# Side-chain choices in a minibinder for adenylyl-sulfate kinase

How does a small helical protein cover a surface where greasy and aromatic side chains lie among charges of both signs? Burying nonpolar groups is generally favorable, but burying a charge without a partner is costly. This is the problem that a site on adenylyl-sulfate kinase from Amycolatopsis poses for a 63-residue minibinder.

Target sequence: MILWLFGPPGAGKTTVAREIVRTHPEFAHLDTDQIGLCYPAPDDDQENHRVKSASLAALWPLYRDAGARGLVVSGNLRTAEDYGRYRLDGDKITLCRLRAEPEVHKERFLRRGRFTDLVGLCLEEAAALERTDFADCTVDTTHLSTADSAALVLERTGFAR

Starting binder: APDVEFLAVVARAQEKNPGATDVPSLFKAVHAQYREETGEPIPAADFFFLKFHVKAVLEAQNQ

In silico complex, binder last:
């Protein structure tokens, strides 16, 4: 079984995924920003969703055979079409969107200390995701620590049961 | 590394590389320009975020 955390930069998807695995060492973690670094990318798939999909499908069985009870994936998805490119054979994916109120998201993005001129575009991406409906659940992290966000994700999804 | 305005880096990369008119060629030029201006490579964690915005710049210019 697979839990996928997504959201724009500064949403906390990787940090929350690491916290889940830190508190549940029976889970494996893969980040699609890492496994998608394969160039050149195709003209029709510049974010390498096909390579990411193939890599997840190849790696997850290895971790499962090594004793992992579940996989936590962290990586952004902009559209239902992007998600539709993923082929993880027979495994149920629970798709969880992390979000925060725009002012908190802005503060978190700026705290990264790089590419700060893109904060407006990052918030536009977040607003676009607010208009989508392809996630199985959405977790509001606005007033939550990383630990409380991880706990709420697990509660809402039932992933650790 | 110094904080640079990324969209200004894109514009300077386009000025130096007028033939870089698709996402792969422009992003390569942008990465080189970023390294020249900051002394550091673009962090791997930001690649897909930045590449998406390079694509958006090209799409806006082709309207």
């Amino acid at each position: 079984m697979i839990l996928w955390l997504f959201g724009p930069p500064g949403a906390g998807k990787t940090t929350v995924a690491r916290e889940i695995v830190r508190t549940h060492p029976e889970f494996a973690h893969l980040d699609t920003d890492q496994i998608g670094l394969c160039y050149p990318a195709p003209d029709d798939d510049q974010e390498n969703h096909r390579v990411k999909s193939a890599s997840l499908a190849a790696l997850w069985p290895l971790y499962r055979d090594a004793g992992a009870r579940g996989l936590v994936v962290s990586g952004n998805l902009r559209t239902a079409e992007d998600y539709g490119r993923y082929r993880l054979d027979g495994d149920k994916i629970t798709l969880c969107r992390l979000r925060a109120e725009p002012e908190v998201h802005k503060e978190r993005f700026l705290r990264r200390g790089r590419f700060t001129d893109l904060v407006g575009l990052c918030l536009e991406e977040a607003a676009a995701l607010e208009r989508t409906d392809f996630a199985d659940c959405t977790v509001d992290t606005t007033h939550l620590s990383t630990a409380d966000s991880a706990a709420l994700v697990l509660e809402r999804t039932g992933f650790a049961r | 590394a110094p904080d640079v305005e990324f969209l200004a880096v894109v514009a300077r990369a386009q000025e130096k590389n007028p033939g870089a008119t698709d996402v792969p060629s422009l992003f390569k030029a942008v990465h080189a320009q970023y390294r020249e201006e900051t002394g550091e490579p673009i962090p791997a964690a930001d690649f897909f975020f930045l590449k998406f915005h390079v694509k958006a710049v090209l799409e806006a210019q082709n309207q």

All structures and outcomes here are computed predictions, untested by experiment. Each variant is made from the running best, which is initially the starting binder, and every mutation is in the binder.

1. Is the variant with F to I at position 49 predicted to bind less well than the running best? Result: Yes, less well. In the binder's third helix, F49 nestles against target P9, F109, L118 and C122. The isoleucine variant cannot be placed reliably on the target, which suggests that a smaller, branched side chain fills this nonpolar pocket poorly.

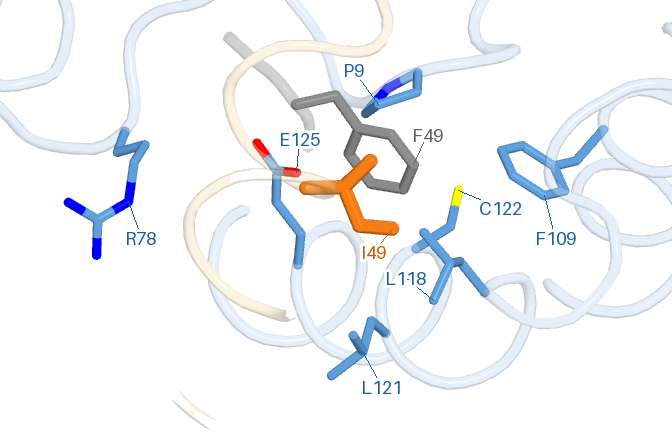
F to I at position 49, with the old side chain gray, the new one orange, and target residues including P9, F109, L118 and C122 blue. These views use one predicted model apiece and draw its polar contacts as dashes; a bond that most other predictions lack is treated as absent in the text.

2. Does D to G at position 46 make this a weaker binder in the model? Result: Yes, weaker. Binder D46, in the third helix, forms salt bridges with target R112 and R114 and touches F115. With glycine, the binding arrangement is uncertain. Lost charge pairing and a more flexible helix could both contribute.

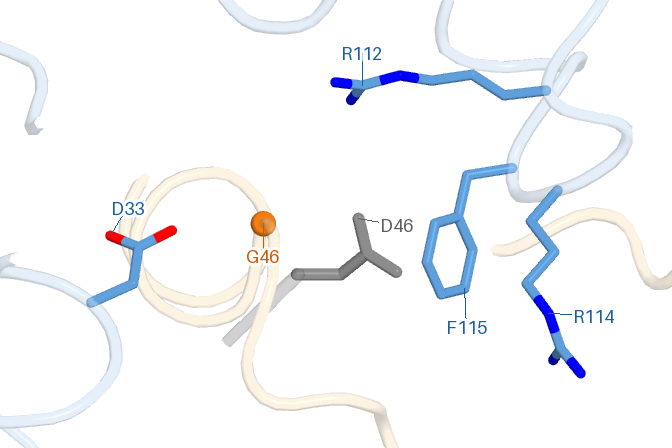
D to G at position 46, near target R112, R114 and F115.

3. How does predicted binding shift, if at all, with A to Q at position 44? Result: It hardly shifts. This third-helix alanine only grazes target L37, whereas glutamine rests against it. Meanwhile, binder D46 loses its packing against target R114, and binder K51 its hydrogen bond to target Q46, so gains and losses may cancel. Alanine stays.

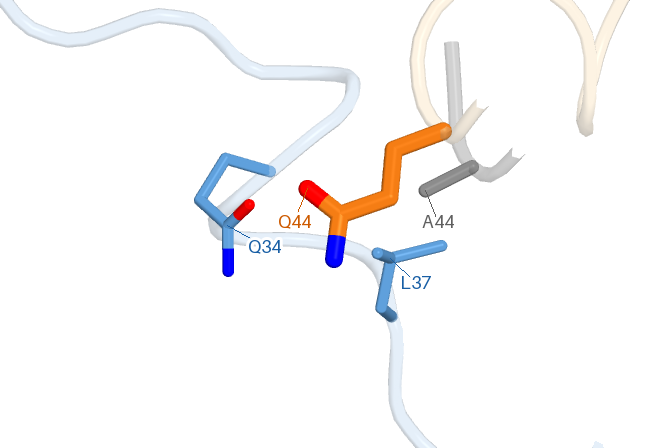
A to Q at position 44, beside target Q34 and L37.

4. Does L to H at position 50 give the target a stronger predicted partner than the running best? Result: No, a weaker one. Binder L50 lies against target F115 from the third helix, and the histidine variant yields no dependable complex. A polar ring is probably a poorer cover for that phenylalanine than leucine is.

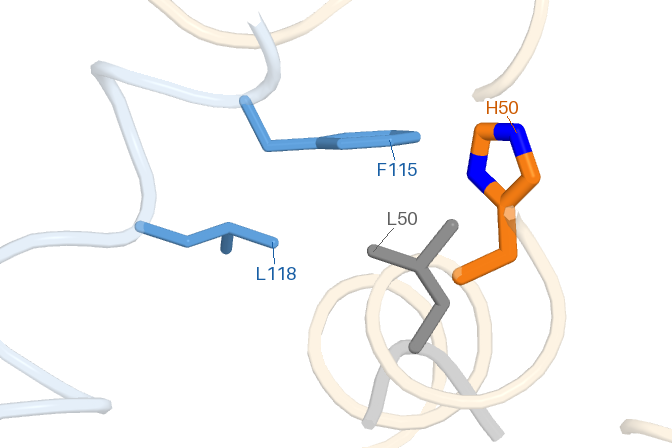
L to H at position 50, with target F115 and L118.

5. What is the call on F to K at position 6: keep, cut, or indifferent? Result: Cut; predicted binding worsens. In the binder's first helix, F6 contacts target F115 and L118, while its backbone hydrogen-bonds to target D117. Lysine leaves the binder's placement in doubt, plausibly because a flexible, charged chain cannot replace a ring on this hydrophobic patch.

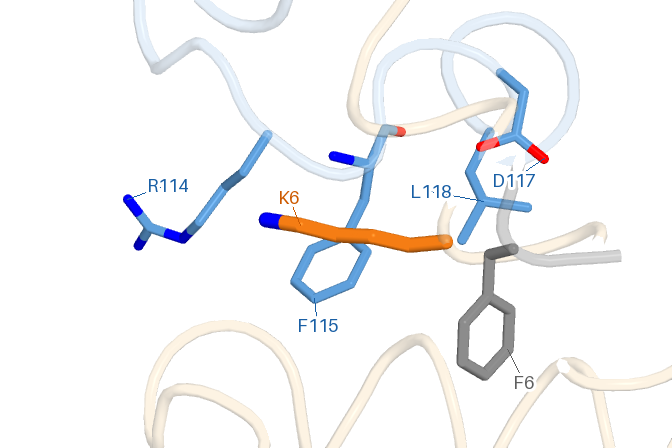
F to K at position 6, laid onto the earlier design's pose beside target F115, D117 and L118.

6. Does F to N at position 48 reduce the binder's computed affinity? Result: No, it leaves it about as is. Binder F48, in the third helix, touches target D33, G36, L37, E47 and K52. Asparagine keeps only E47 and adds a backbone hydrogen bond to target R78, while binder K51 loses its bond to target Q46. The ring seems less important than its broad contact suggests, though it is retained.

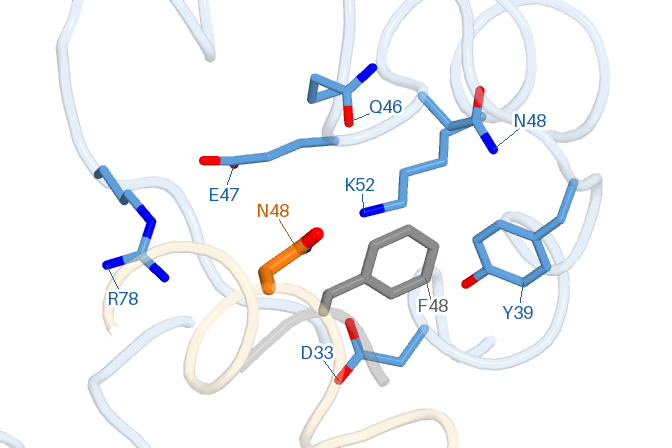
F to N at position 48, among target D33, E47, K52 and R78.

7. Is the variant with F to S at position 48 expected to bind less well than the running best? Result: No, about as well. Serine trades the ring's packing for a hydrogen bond to target E47, and binder K51 again lets go of target Q46. As with asparagine, a polar interaction may compensate in these charged surroundings. The starting binder remains the running best.

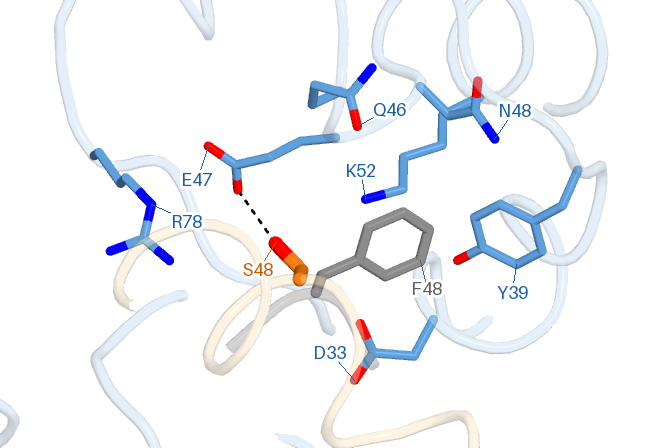
F to S at position 48, among target D33, Q46, E47 and K52.

8. Does H to R at position 31 make this a weaker binder in the model? Result: No, a stronger one. Binder H31, in the second helix, has no consistent partner, but arginine lies against target Y39. Its length and flat charged tip probably help it reach and cover the aromatic ring. Binder H53 also gains contact with target E125. The mutation is carried forward.

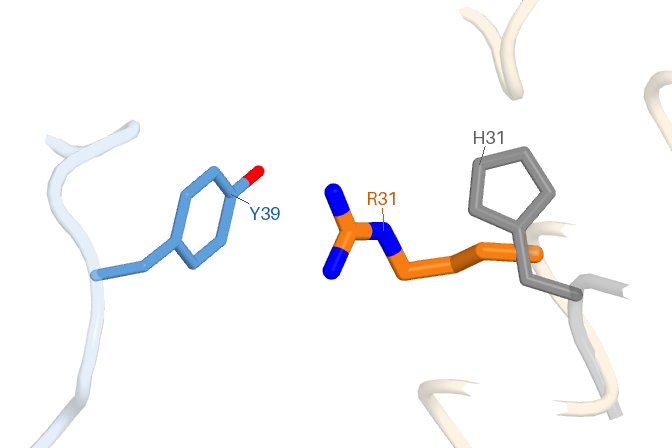
H to R at position 31, beside target Y39.

9. How does predicted binding shift, if at all, with P to N at position 24 together with F to R at position 52? Result: It shifts sharply upward. In the binder's second helix, P24 only brushes target Q46, whereas N24 hydrogen-bonds to the backbone of target A41. In the third helix, F52 leans on target R78. Arginine keeps that contact and adds salt bridges to target E47 and E125, which may outweigh the like charge of R78. Elsewhere, binder V23 gains contact with target Q46, and binder H53 loses its packing and hydrogen bond with target E125. Both mutations are kept, and neither can be credited alone.

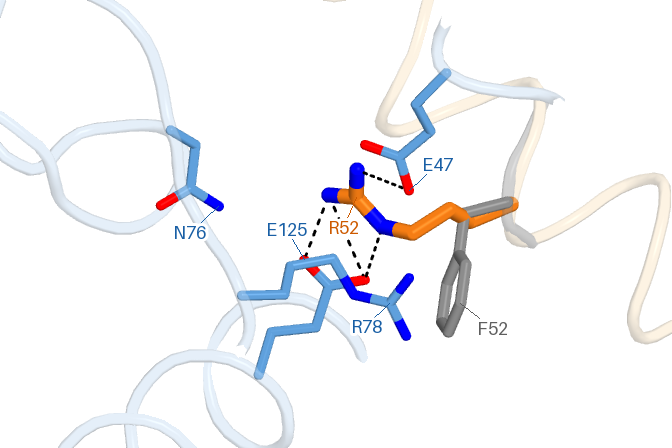
F to R at position 52, with target E47, N76, R78 and E125.

10. Does K to Q at position 28 give the target a stronger predicted partner than the running best? Result: No, a roughly equivalent one. This second-helix lysine makes no lasting contact, while glutamine reaches target Y39. Binder R31 and F47 already touch that tyrosine, so further coverage may add little. Lysine stays.

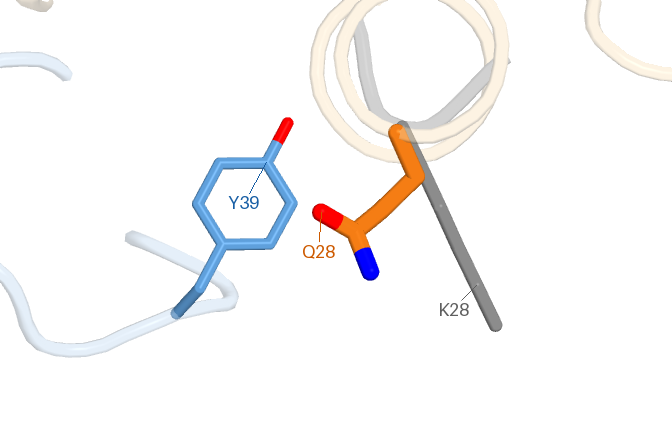
K to Q at position 28, near target Y39.

11. What is the call on F to V at position 49: keep, cut, or indifferent? Result: Cut; predicted binding worsens greatly. In the running best, binder F49 spans target P9, F109, L118, L121, C122 and E125. Valine reaches only P9, and binder R52 loses its packing against target E47. Together with the isoleucine variant, this suggests that the pocket needs a large side chain.

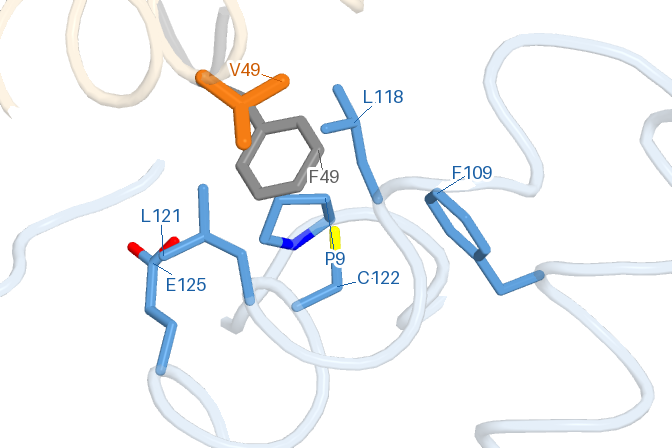
F to V at position 49, among target P9, F109, L118, L121 and C122.

12. Does A to E at position 45 reduce the binder's computed affinity? Result: No, it stays much the same. This third-helix alanine scarcely meets target D33 and R114, while glutamate forms a salt bridge with R114. That arginine already pairs with binder D46, which may limit the value of another acid. The mutation is not kept.

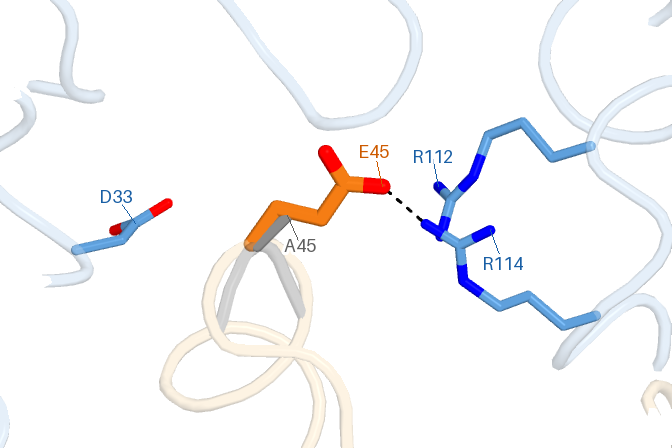
A to E at position 45, with target D33, R112 and R114.

13. Is the variant with F to H at position 6 predicted to bind less well than the running best? Result: Yes, less well. Histidine preserves the contact with target F115 and the backbone hydrogen bond to target D117, but loses target L118. As with lysine, a more polar side chain appears to suit this patch less than phenylalanine does.

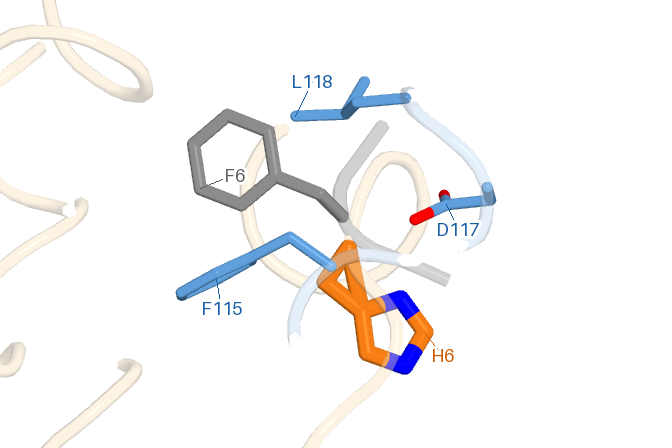
F to H at position 6, beside target F115, D117 and L118.

14. Does E to H at position 5 make this a weaker binder in the model? Result: No, binding is essentially unchanged. Binder E5, in the loop before the first helix, sits against target D117, bringing negative charges together. Histidine keeps the contact without that repulsion, yet brings no clear benefit and is not adopted.

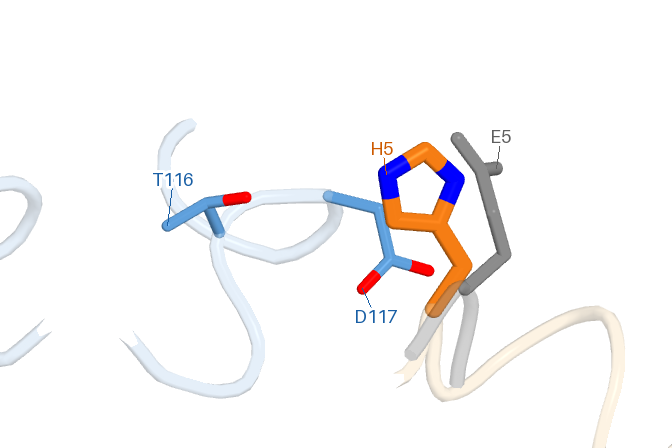
E to H at position 5, near target T116 and D117.

15. How does predicted binding shift, if at all, with E to N at position 5? Result: It shifts upward. Asparagine also touches target D117 without glutamate's negative charge. Relief of repulsion may help, but histidine offers that too, and the contacts do not explain the difference between them. This variant becomes the running best.

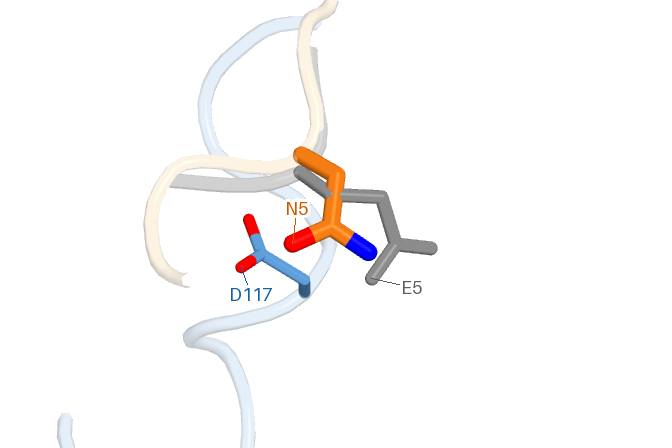
E to N at position 5, beside target D117.

16. Do F to H at position 6 and R to Q at position 31 together give the target a stronger predicted partner? Result: No, a weaker one. Here binder H6 keeps phenylalanine's contacts and adds packing and a hydrogen bond with target D117, while binder Q31 loses arginine's hold on target Y39. Binder F49 and R52 gain packing against target F115 and E125, respectively, but binder D3 loses it against target G113 and T116, as does binder N5 against D117. Histidine is unfavorable alone in variant 13, and losing arginine may add to the cost, though their shares cannot be separated here.

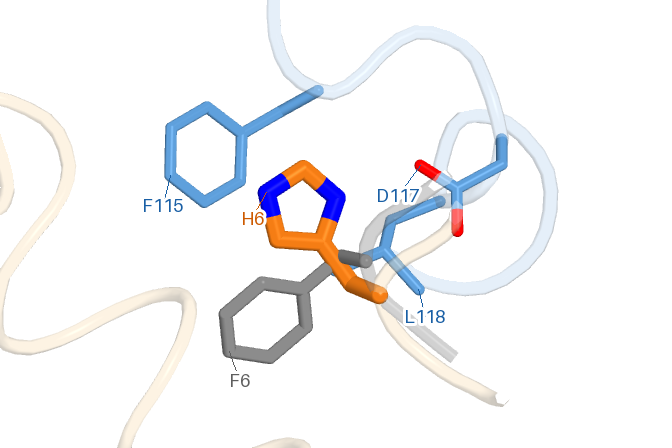
F to H at position 6 in the double variant, with target F115, D117 and L118.

17. What is the call on L to K at position 7: keep, cut, or indifferent? Result: Keep; predicted binding improves. At this first-helix position, both residues touch target L118 and make a backbone hydrogen bond to target D117. Elsewhere, binder R52 gains packing against target E125, binder H53 leaves target L121, and binder D3 comes near the like charge of D117. Lysine may offset the local negative charge, but it forms no salt bridge, so the cause remains uncertain.

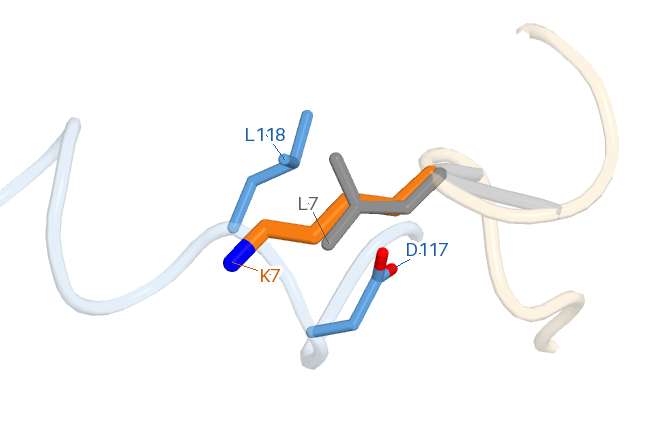
L to K at position 7, beside target D117 and L118.

Variant 17 is the best overall and is predicted to bind far better than the start, with a confidently modelled interface. It carries E to N at position 5, L to K at position 7, P to N at position 24, H to R at position 31 and F to R at position 52.

Final binder: APDVNFKAVVARAQEKNPGATDVNSLFKAVRAQYREETGEPIPAADFFFLKRHVKAVLEAQNQ

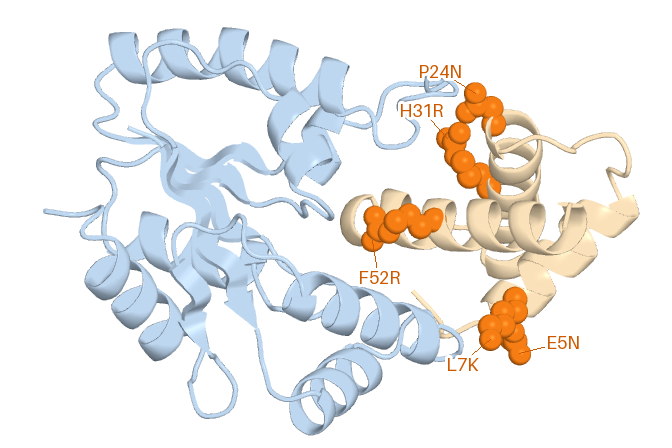
The final complex, with the target pale blue, the binder pale orange, and side chains that differ from the start as orange spheres.

For this target, the predictions favor a nonpolar core of contacts: a large ring at binder position 49 for the pocket around target P9, F109 and C122, with phenylalanine at 6 and leucine at 50 against target F115. Around these, they favor aspartate at 46 for target R112 and R114, arginine at 31 for target Y39, and asparagine at 5 and lysine at 7 near target D117. Arginine at 52, bridging target E47 and E125, is favored jointly with asparagine at 24, which bonds to the target backbone.

Binder position 48 tolerates small polar side chains, and the added contacts tried at 28, 44 and 45 bring no clear predicted gain. The changes to avoid, according to the predictions, are shrinking residue 49, replacing the acid at 46 with glycine, and putting polar or charged side chains at 6 or 50.